Designing an antibody Fv against Rpo11

The starting design is an antibody Fv that sits against a short strand and loop near the N-terminus of its target, DNA-directed RNA polymerase subunit Rpo11 from Methanomicrobiales. All structures and outcomes here are computed predictions, untested by experiment.

Target: MKLKLLELTDDKARILFEGEGNTYIDALATELIRDPQVDVAQRKQAFRFTDPELVVTTVGGRPPLLAITDAAKRLSGYAGEILSQMEALETA

Starting design: VH: QITLKESGPTLVKPTQTLTLTCTVSGFSVADNSVNWIRQPPGKALEWLGVILPADIVAYNAAFMSRLTITKDNSKNQVVLTMNNMDPVDTATYYCARAPPGRGFYFFGYWGQGTLVTVSS VL: DIQMTQSPSSLSASVGDRVTITCKASQDIKDRLAWYQQKPGKAPKLLIYDASTLHTGVPDRFSGSGYGTDFTFTISSLQPEDIATYFCQQYYNIQLTFGQGTKLEIK

Predicted structure:
């Protein structure tokens, strides 16, 4: 996975995710919207087979790259929780 | 002491690919961003792009289709590759970095520059 | 794209004069502006960043001001070694852009 920064300001980031499928970017956008300081979080794609872009805008001085990092950490935590519960079921 | 130095060919024919190398000293490209900027003779500077730690890149949108910036952390080098050169790409090419602790968006340290001429 | 427009494109002044150069951005860039000096055949030298902050080692006869779209660069008392082209650069957006430059000559 390669990241290209297409736009970056105090309150906007637009990032190209080369080599990723849309599912991961959609999950990240969905988690971002739960942040009260995120105004826009959406996947943008010019054509069906091009790499996806993530567009994030923020309010209240929240840095957009930090919002993205925090959302990615939350998604990683959810995956870890599922893994722990499934492992517990296998040993029962 | 922080230094940067550009190296590569000084003459390129139209349609050929330009490859320039920035060799740095006094800092690590693994931990610091390096930018490429060019200046056509008698004209304004043009930012071409930057490579960040973890190989994240940003490119000038006008050059994005033919521009690649890569690096080799073990050699402490950053490489600019620019496809399909044209005489209008004749310029002095610089690599540069920001002052320590000041982000990566403006440039306190510059290489001496290398003039690249694109002609038949 | 954020365009940076400098005025004047060239000027001539005497040693000891106060010199003023302006830079206008096509949109609000807050204080995300740097000023550079470039002597013929040399790489640019950073003078000012964040519109008004003097870079380390730069003489205090150089100054900058502005916020938003209108920025001013001033040399309080011109010295012979200040012959150069001066230009601004915005860094409000990652798509970095430079002014076209102001060529400063001594009468």
């Amino acid at each position: 996975m390669k990241l290209k920064l297409l736009e970056l300001t105090d309150d906007k980031a637009r990032i190209l995710f080369e080599g990723e499928g849309n599912t991961y970017i959609d999950a990240l956008a969905t988690e971002l919207i739960r942040d009260p300081q995120v105004d826009v979080a959406q996947r943008k794609q010019a054509f069906r087979f091009t790499d996806p872009e993530l567009v994030v805008t923020t309010v209240g001085g929240r840095p957009p790259l930090l919002a993205i990092t925090d959302a990615a950490k939350r998604l990683s935590g959810y995956a870890g929780e599922i893994l722990s519960q499934m492992e517990a079921l296998e040993t029962a | 002491q922080i230094t940067l130095k550009e190296s590569g060919p000084t003459l390129v024919k139209p349609t050929q690919t330009l490859t320039l190398t920035c060799t740095v000293s006094g800092f690590s490209v693994a931990d610091n961003s390096v930018n490429w900027i060019r200046q056509p003779p008698g004209k304004a500077l043009e930012w071409l792009g930057v490579i960040l730690p973890a190989d994240i890149v940003a490119y000038n949108a006008a050059f994005m289709s033919r521009l690649t910036i890569t690096k080799d952390n073990s050699k402490n080098q950053v490489v600019l590759t620019m496809n399909n050169m044209d005489p209008v790409d004749t310029a002095t090419y610089y690599c540069a970095r920001a002052p320590p602790g000041r982000g990566f968006y403006f440039f306190g340290y510059w290489g001496q520059g290398t003039l690249v001429t694109v002609s038949s | 794209d954020i365009q940076m427009t400098q005025s004047p494109s060239s000027l001539s002044a005497s040693v000891g004069d106060r010199v003023t150069i302006t830079c206008k951005a096509s949109q609000d860039i807050k204080d995300r502006l740097a000023w550079y000096q470039q002597k013929p055949g040399k790489a640019p030298k950073l003078l000012i960043y964040d519109a008004s902050t003097l870079h380390t080692g730069v003489p205090d006869r150089f100054s900058g001001s502005g916020y938003g779209t209108d920025f001013t660069f001033t040399i309080s008392s011109l010295q012979p070694e200040d012959i150069a082209t001066y230009f601004c650069q915005q860094y409000y957006n990652i798509q970095l852009t430079f002014g076209q430059g102001t060529k400063l000559e001594i009468k």

Binder residues are marked HC (heavy chain) or LC (light chain), and unmarked residues belong to the target. Numbering is sequential along each chain rather than by an antibody scheme.

In CDR-H2, HC I56 rests on target L3 and L5, HC A58 on L5, and HC V57 and HC Y59 on K4. Framework residue HC M64 meets L6. In CDR-L3, LC I94 lies against E7 and L8, while LC Y92 and LC N93 touch T9. Backbone hydrogen bonds join HC V57 to L5 and LC I94 to L8. From CDR-L1, LC K30 and LC R32 form salt bridges with D10. This design is the first baseline.

1. Problem: HC V57 touches K4 and pairs with the L5 backbone, while LC Q95 grazes L6. What does HC V57A + LC Q95S do? Solution: The variant is a far poorer predicted binder, and the baseline stays. No reliable pose emerges. Alanine favors an extended backbone less than valine does, which may undermine the pairing, but either mutation could be responsible.

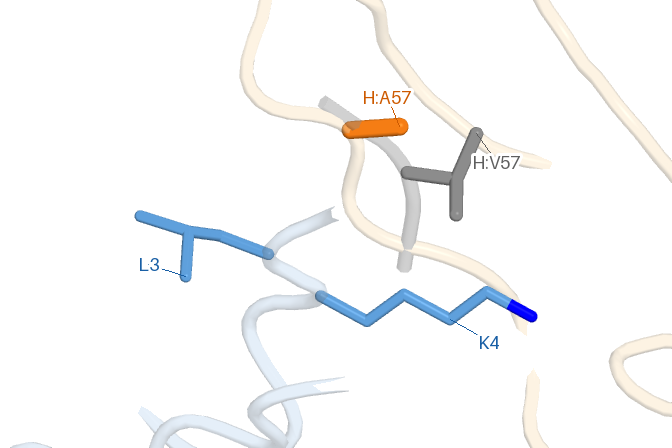
HC V57A beside target L3 and K4, with the old side chain gray, the new one orange and target residues blue. Dashes in these pictures mark polar contacts in a single prediction; the text follows the consensus of the predictions, so the two can differ.

2. Problem: HC V57 and LC I94 supply the backbone bonds to L5 and L8. How does HC V57T + LC I94V fare? Solution: It is predicted to improve binding and becomes the baseline. HC T57 gives up packing against K4 but bonds to the backbones of both L3 and L5. LC V94 keeps the isoleucine's contacts, and LC Y92 now also reaches D10. Small beta-branched residues plausibly suit this strand-like pairing, though neither mutation is tested alone.

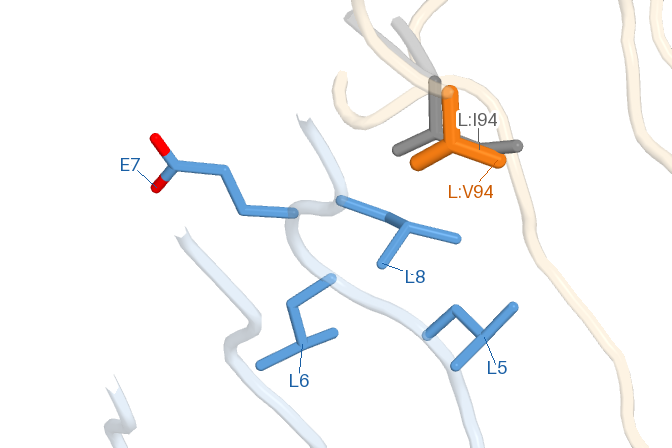
LC I94V with target L5, L6, E7 and L8.

3. Problem: HC T57 pairs with L3 and L5, and LC Y92 lies across T9 and D10. What follows from HC T57L + LC Y92L? Solution: A much weaker binder is expected, so both are dropped. HC L57 keeps the two backbone bonds and HC Y105 gains contact with L8, but LC L92 only skims L8, T9 and D10. Losing the aromatic ring's broad surface may be the cost, although HC L57 could contribute.

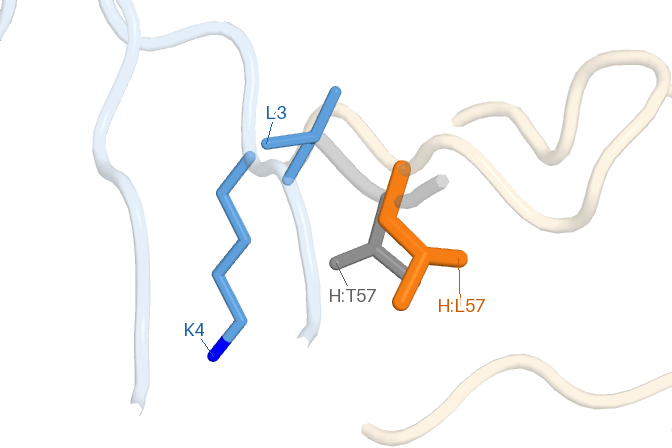
HC T57L next to target L3 and K4.

4. Problem: LC V94 sits against E7 and L8, and HC T57 bonds to L3 and L5. What about HC T57L + LC V94Y? Solution: The pair is computed to be highly unfavorable and is set aside. The Fv cannot be placed with confidence. A tyrosine may be too bulky where the two backbones approach so closely.

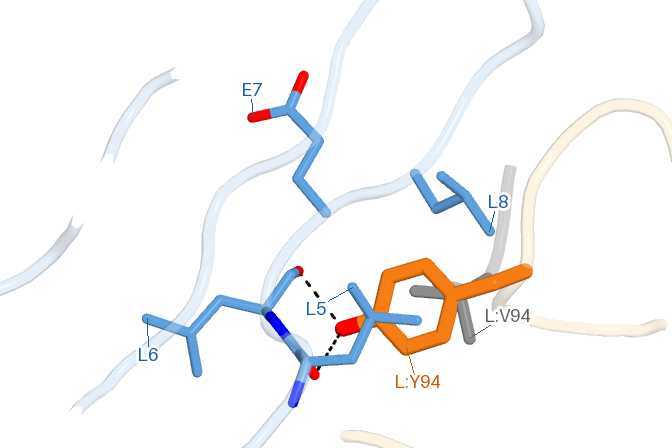
LC V94Y alongside target L5 through L8.

5. Problem: HC Y59 leans on K4, and HC F104 in CDR-H3 brushes L5. How does HC Y59A + HC F104E compare? Solution: Predicted binding is about the same, and the baseline stands. HC A59 just grazes L5, and HC E104 has no consistent partner. The LC K30 salt bridge disappears, while LC N93 and LC Q95 gain hydrogen bonds to the backbones of L8 and L6, respectively. Either the two rings add little here, or gains offset losses.

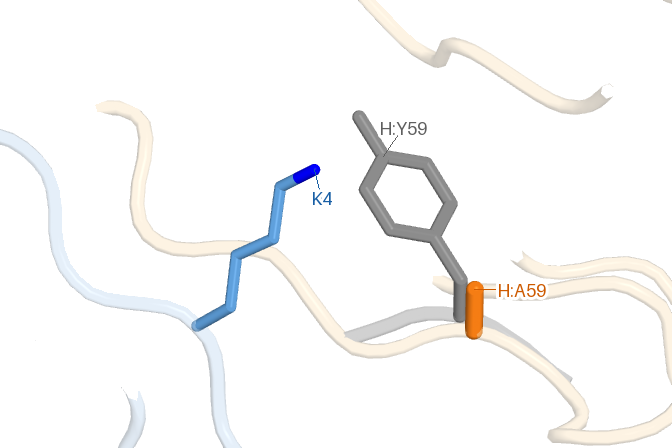
HC Y59A near target K4.

6. Problem: HC T57 pairs with the target strand, and LC R32 forms a salt bridge with D10. What is the effect of HC T57W + LC R32S? Solution: It is predicted to diminish binding sharply and is not kept. There is no dependable pose to inspect. Serine cannot replace arginine's charge, and tryptophan may crowd the strand, so both are plausible causes.

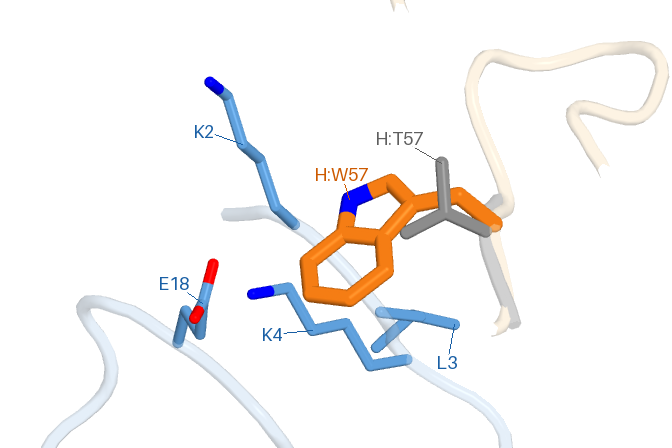
HC T57W, laid onto the earlier design's pose, with target K2, L3, K4 and E18.

7. Problem: HC T57 bonds to L3 and L5, and LC V94 to L8. Where does HC T57F + LC V94L lead? Solution: It gives a much poorer predicted binder, leaving the baseline in place. Its position on the target is uncertain. Both mutations add bulk and remove beta branching, which may disturb the backbone pairing.

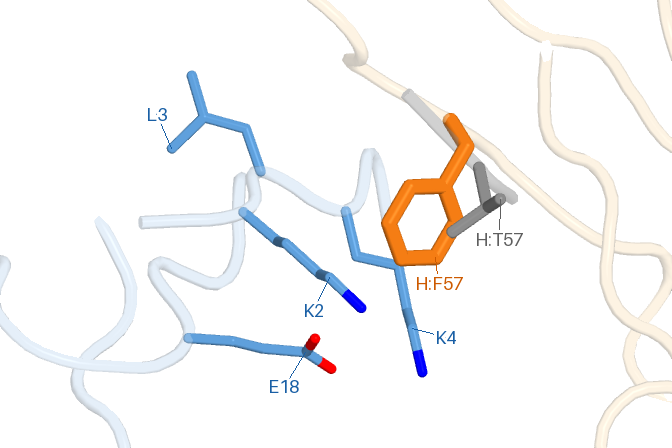
HC T57F among target K2, L3, K4 and E18.

8. Problem: HC Y59 contacts K4, and LC V94 contacts E7 and L8. What happens with HC Y59Q + LC V94F? Solution: The mutations are predicted to impair binding severely and are discarded. No trustworthy pose is found. Since variant 5 tolerates losing the HC Y59 ring, the large side chain at LC 94 is the likelier cause.

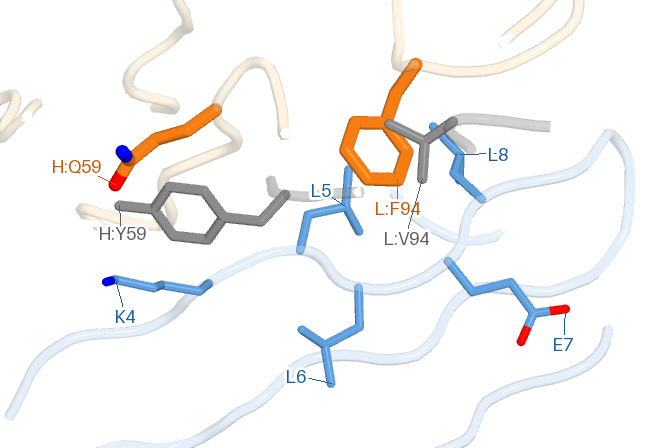
LC V94F and HC Y59Q with target K4 through L8.

9. Problem: HC Y105 in CDR-H3 scarcely reaches L8, and LC N93 rests on T9. How does HC Y105K + LC N93D perform? Solution: It is expected to be a stronger binder and becomes the baseline. Both new residues hydrogen-bond to the L8 backbone, and LC D93 retains the T9 contact. Lysine's flexible reach may help it find a backbone carbonyl, though the two mutations' contributions are not separated here.

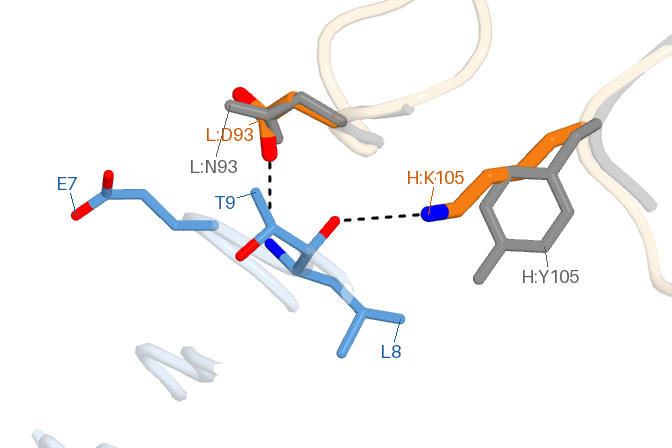
LC N93D and HC Y105K around target E7, L8 and T9.

10. Problem: Neither HC S33 in CDR-H1 nor LC Y91 in CDR-L3 touches the target consistently. What does HC S33A + LC Y91H bring? Solution: The pair is predicted to boost binding and joins the baseline. Neither new residue makes steady contact either, so the contacts do not explain the gain.

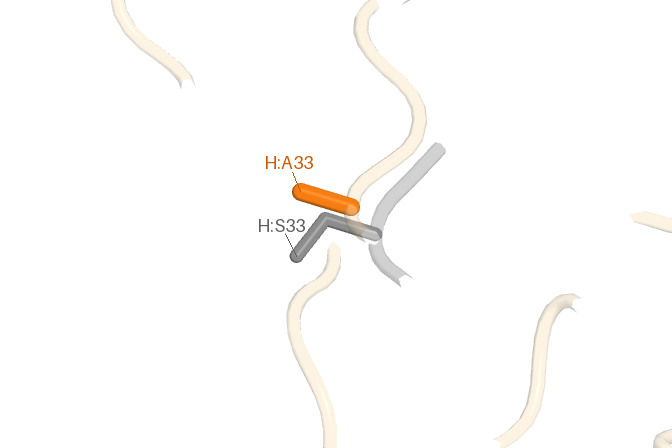
HC S33A, with no target residue close enough to be drawn.

11. Problem: In CDR-H2, HC L52 grazes L5 and HC A58 sits against it. What comes of HC L52Y + HC A58M? Solution: The change is computed to be strongly unfavorable, and the baseline holds. No convincing pose remains. Both side chains grow, perhaps overfilling the space around L5.

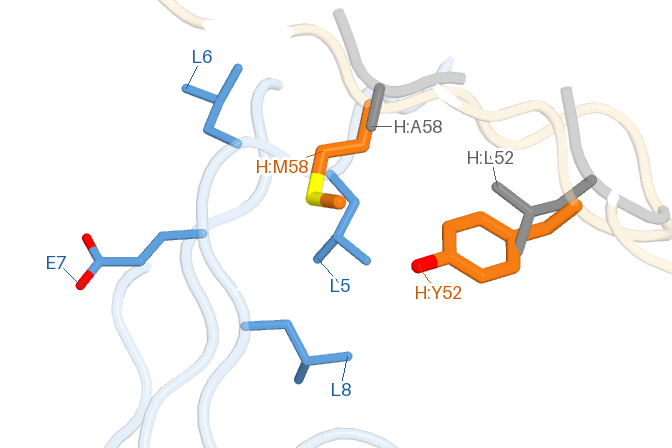
HC A58M and HC L52Y beside target L5 through L8.

12. Problem: LC K30 now only brushes D10 and D11. LC D93 bonds to the L8 backbone and touches T9, but lies near the like-charged E7. How does LC K30R + LC D93N fare? Solution: Predicted binding hardly moves, and neither mutation is adopted. LC R30 packs against D10 and forms salt bridges with D10 and D11. LC N93 keeps the L8 and T9 contacts without the like charge. The added salt bridges may be worth little because water competes for these charged groups.

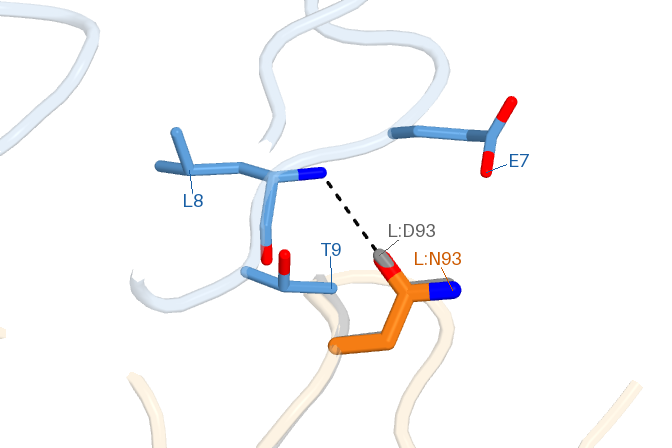
LC D93N with target E7, L8 and T9.

13. Problem: HC I56 lies on L3 and L5, and LC V94 on E7 and L8. What results from HC I56Y + LC V94Y? Solution: The variant is expected to be a far weaker binder and is dropped. It has no reliable placement. An aromatic residue at LC 94 is a suspect, as in variants 4 and 8, which leaves the effect of HC I56Y unresolved.

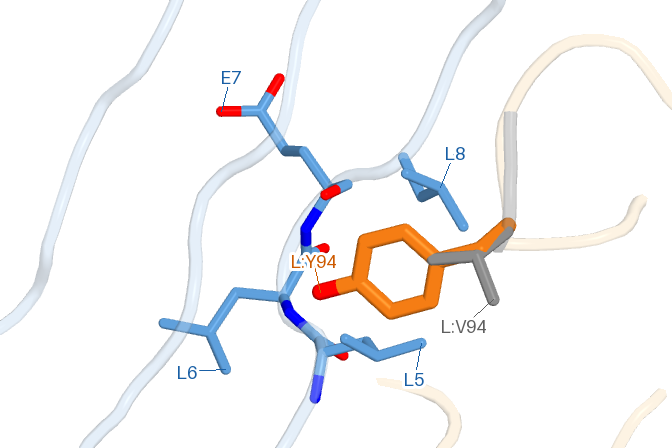
LC V94Y, laid onto the earlier design's pose, with target L5 through L8.

14. Problem: HC F104 now rests on L8, while LC D93 bonds to the L8 backbone and touches T9. What does HC F104W + LC D93E do? Solution: It is predicted to impair binding greatly, so the baseline remains. HC W104 only skims L5 and L8, and LC E93 loses the hydrogen bond, merely brushing L8 and T9. The LC V94 backbone bond and the HC M64 contact with L6 also vanish. Although chemically conservative, one or both larger residues may push the strand away.

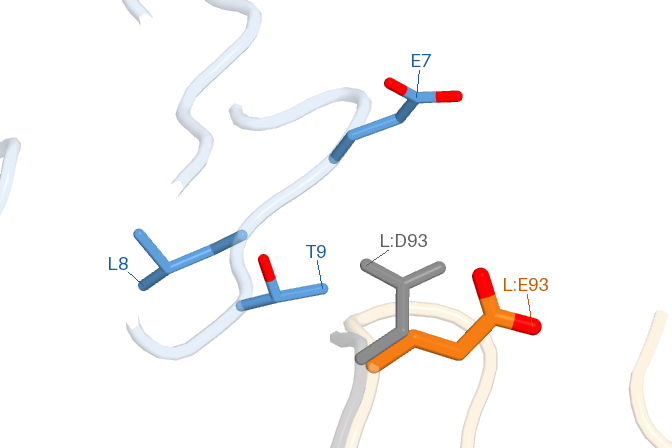
LC D93E near target E7, L8 and T9.

15. Problem: HC K105 bonds to the L8 backbone, and LC Y92 covers T9 and D10. How does HC K105S + LC Y92N compare? Solution: It is a far poorer predicted binder and is not retained. HC S105 makes no steady contact, and LC N92 only grazes L8, T9 and D10. Both side chains seem too short for the old contacts, and the loss at LC 92 echoes variant 3.

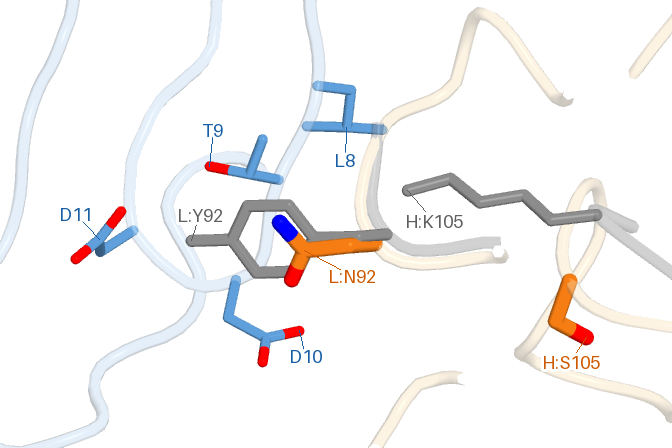
LC Y92N and HC K105S with target L8, T9, D10 and D11.

The best design overall is variant 10, carrying HC S33A + HC V57T + HC Y105K + LC Y91H + LC N93D + LC I94V. It is a far better predicted binder than the starting design, and its interface is modelled with moderate confidence.

Final design: VH: QITLKESGPTLVKPTQTLTLTCTVSGFSVADNAVNWIRQPPGKALEWLGVILPADITAYNAAFMSRLTITKDNSKNQVVLTMNNMDPVDTATYYCARAPPGRGFKFFGYWGQGTLVTVSS VL: DIQMTQSPSSLSASVGDRVTITCKASQDIKDRLAWYQQKPGKAPKLLIYDASTLHTGVPDRFSGSGYGTDFTFTISSLQPEDIATYFCQQHYDVQLTFGQGTKLEIK

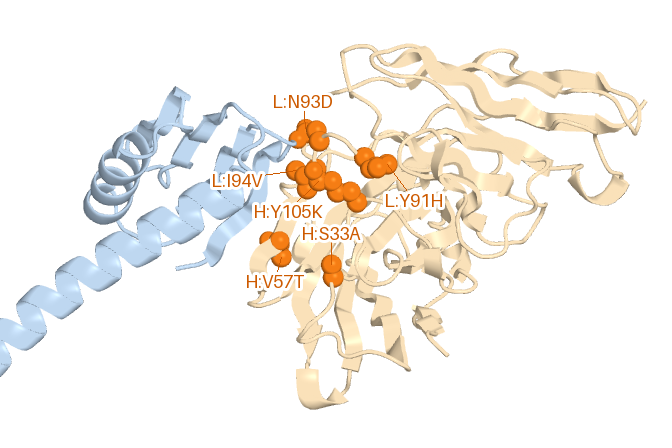
The final complex, with the target pale blue, the binder pale orange and side chains that differ from the start as orange spheres.

The predictions favor a binder that pairs with the target backbone at L3, L5 and L8, using compact beta-branched residues: threonine at HC 57 and valine at LC 94. Around these, the favored design packs HC I56 and a small HC A58 against L5, HC M64 against L6 and HC F104 against L8. It reaches the L8 backbone with lysine at HC 105 and a short polar residue at LC 93, where aspartate and asparagine both appear to fit. At the target loop, it lays the LC Y92 ring over T9 and D10 and pairs the positive LC R32 with D10. HC 59 and LC 30 look more tolerant.

Because every variant pairs two mutations, these single-position preferences are inferences. With that limit, the predictions argue against alanine, leucine or aromatics at HC 57, leucine or aromatics at LC 94, and added bulk at HC 52 with HC 58 or at HC 104 with LC 93. They also disfavor trading LC Y92, LC R32 or HC K105 for shorter side chains.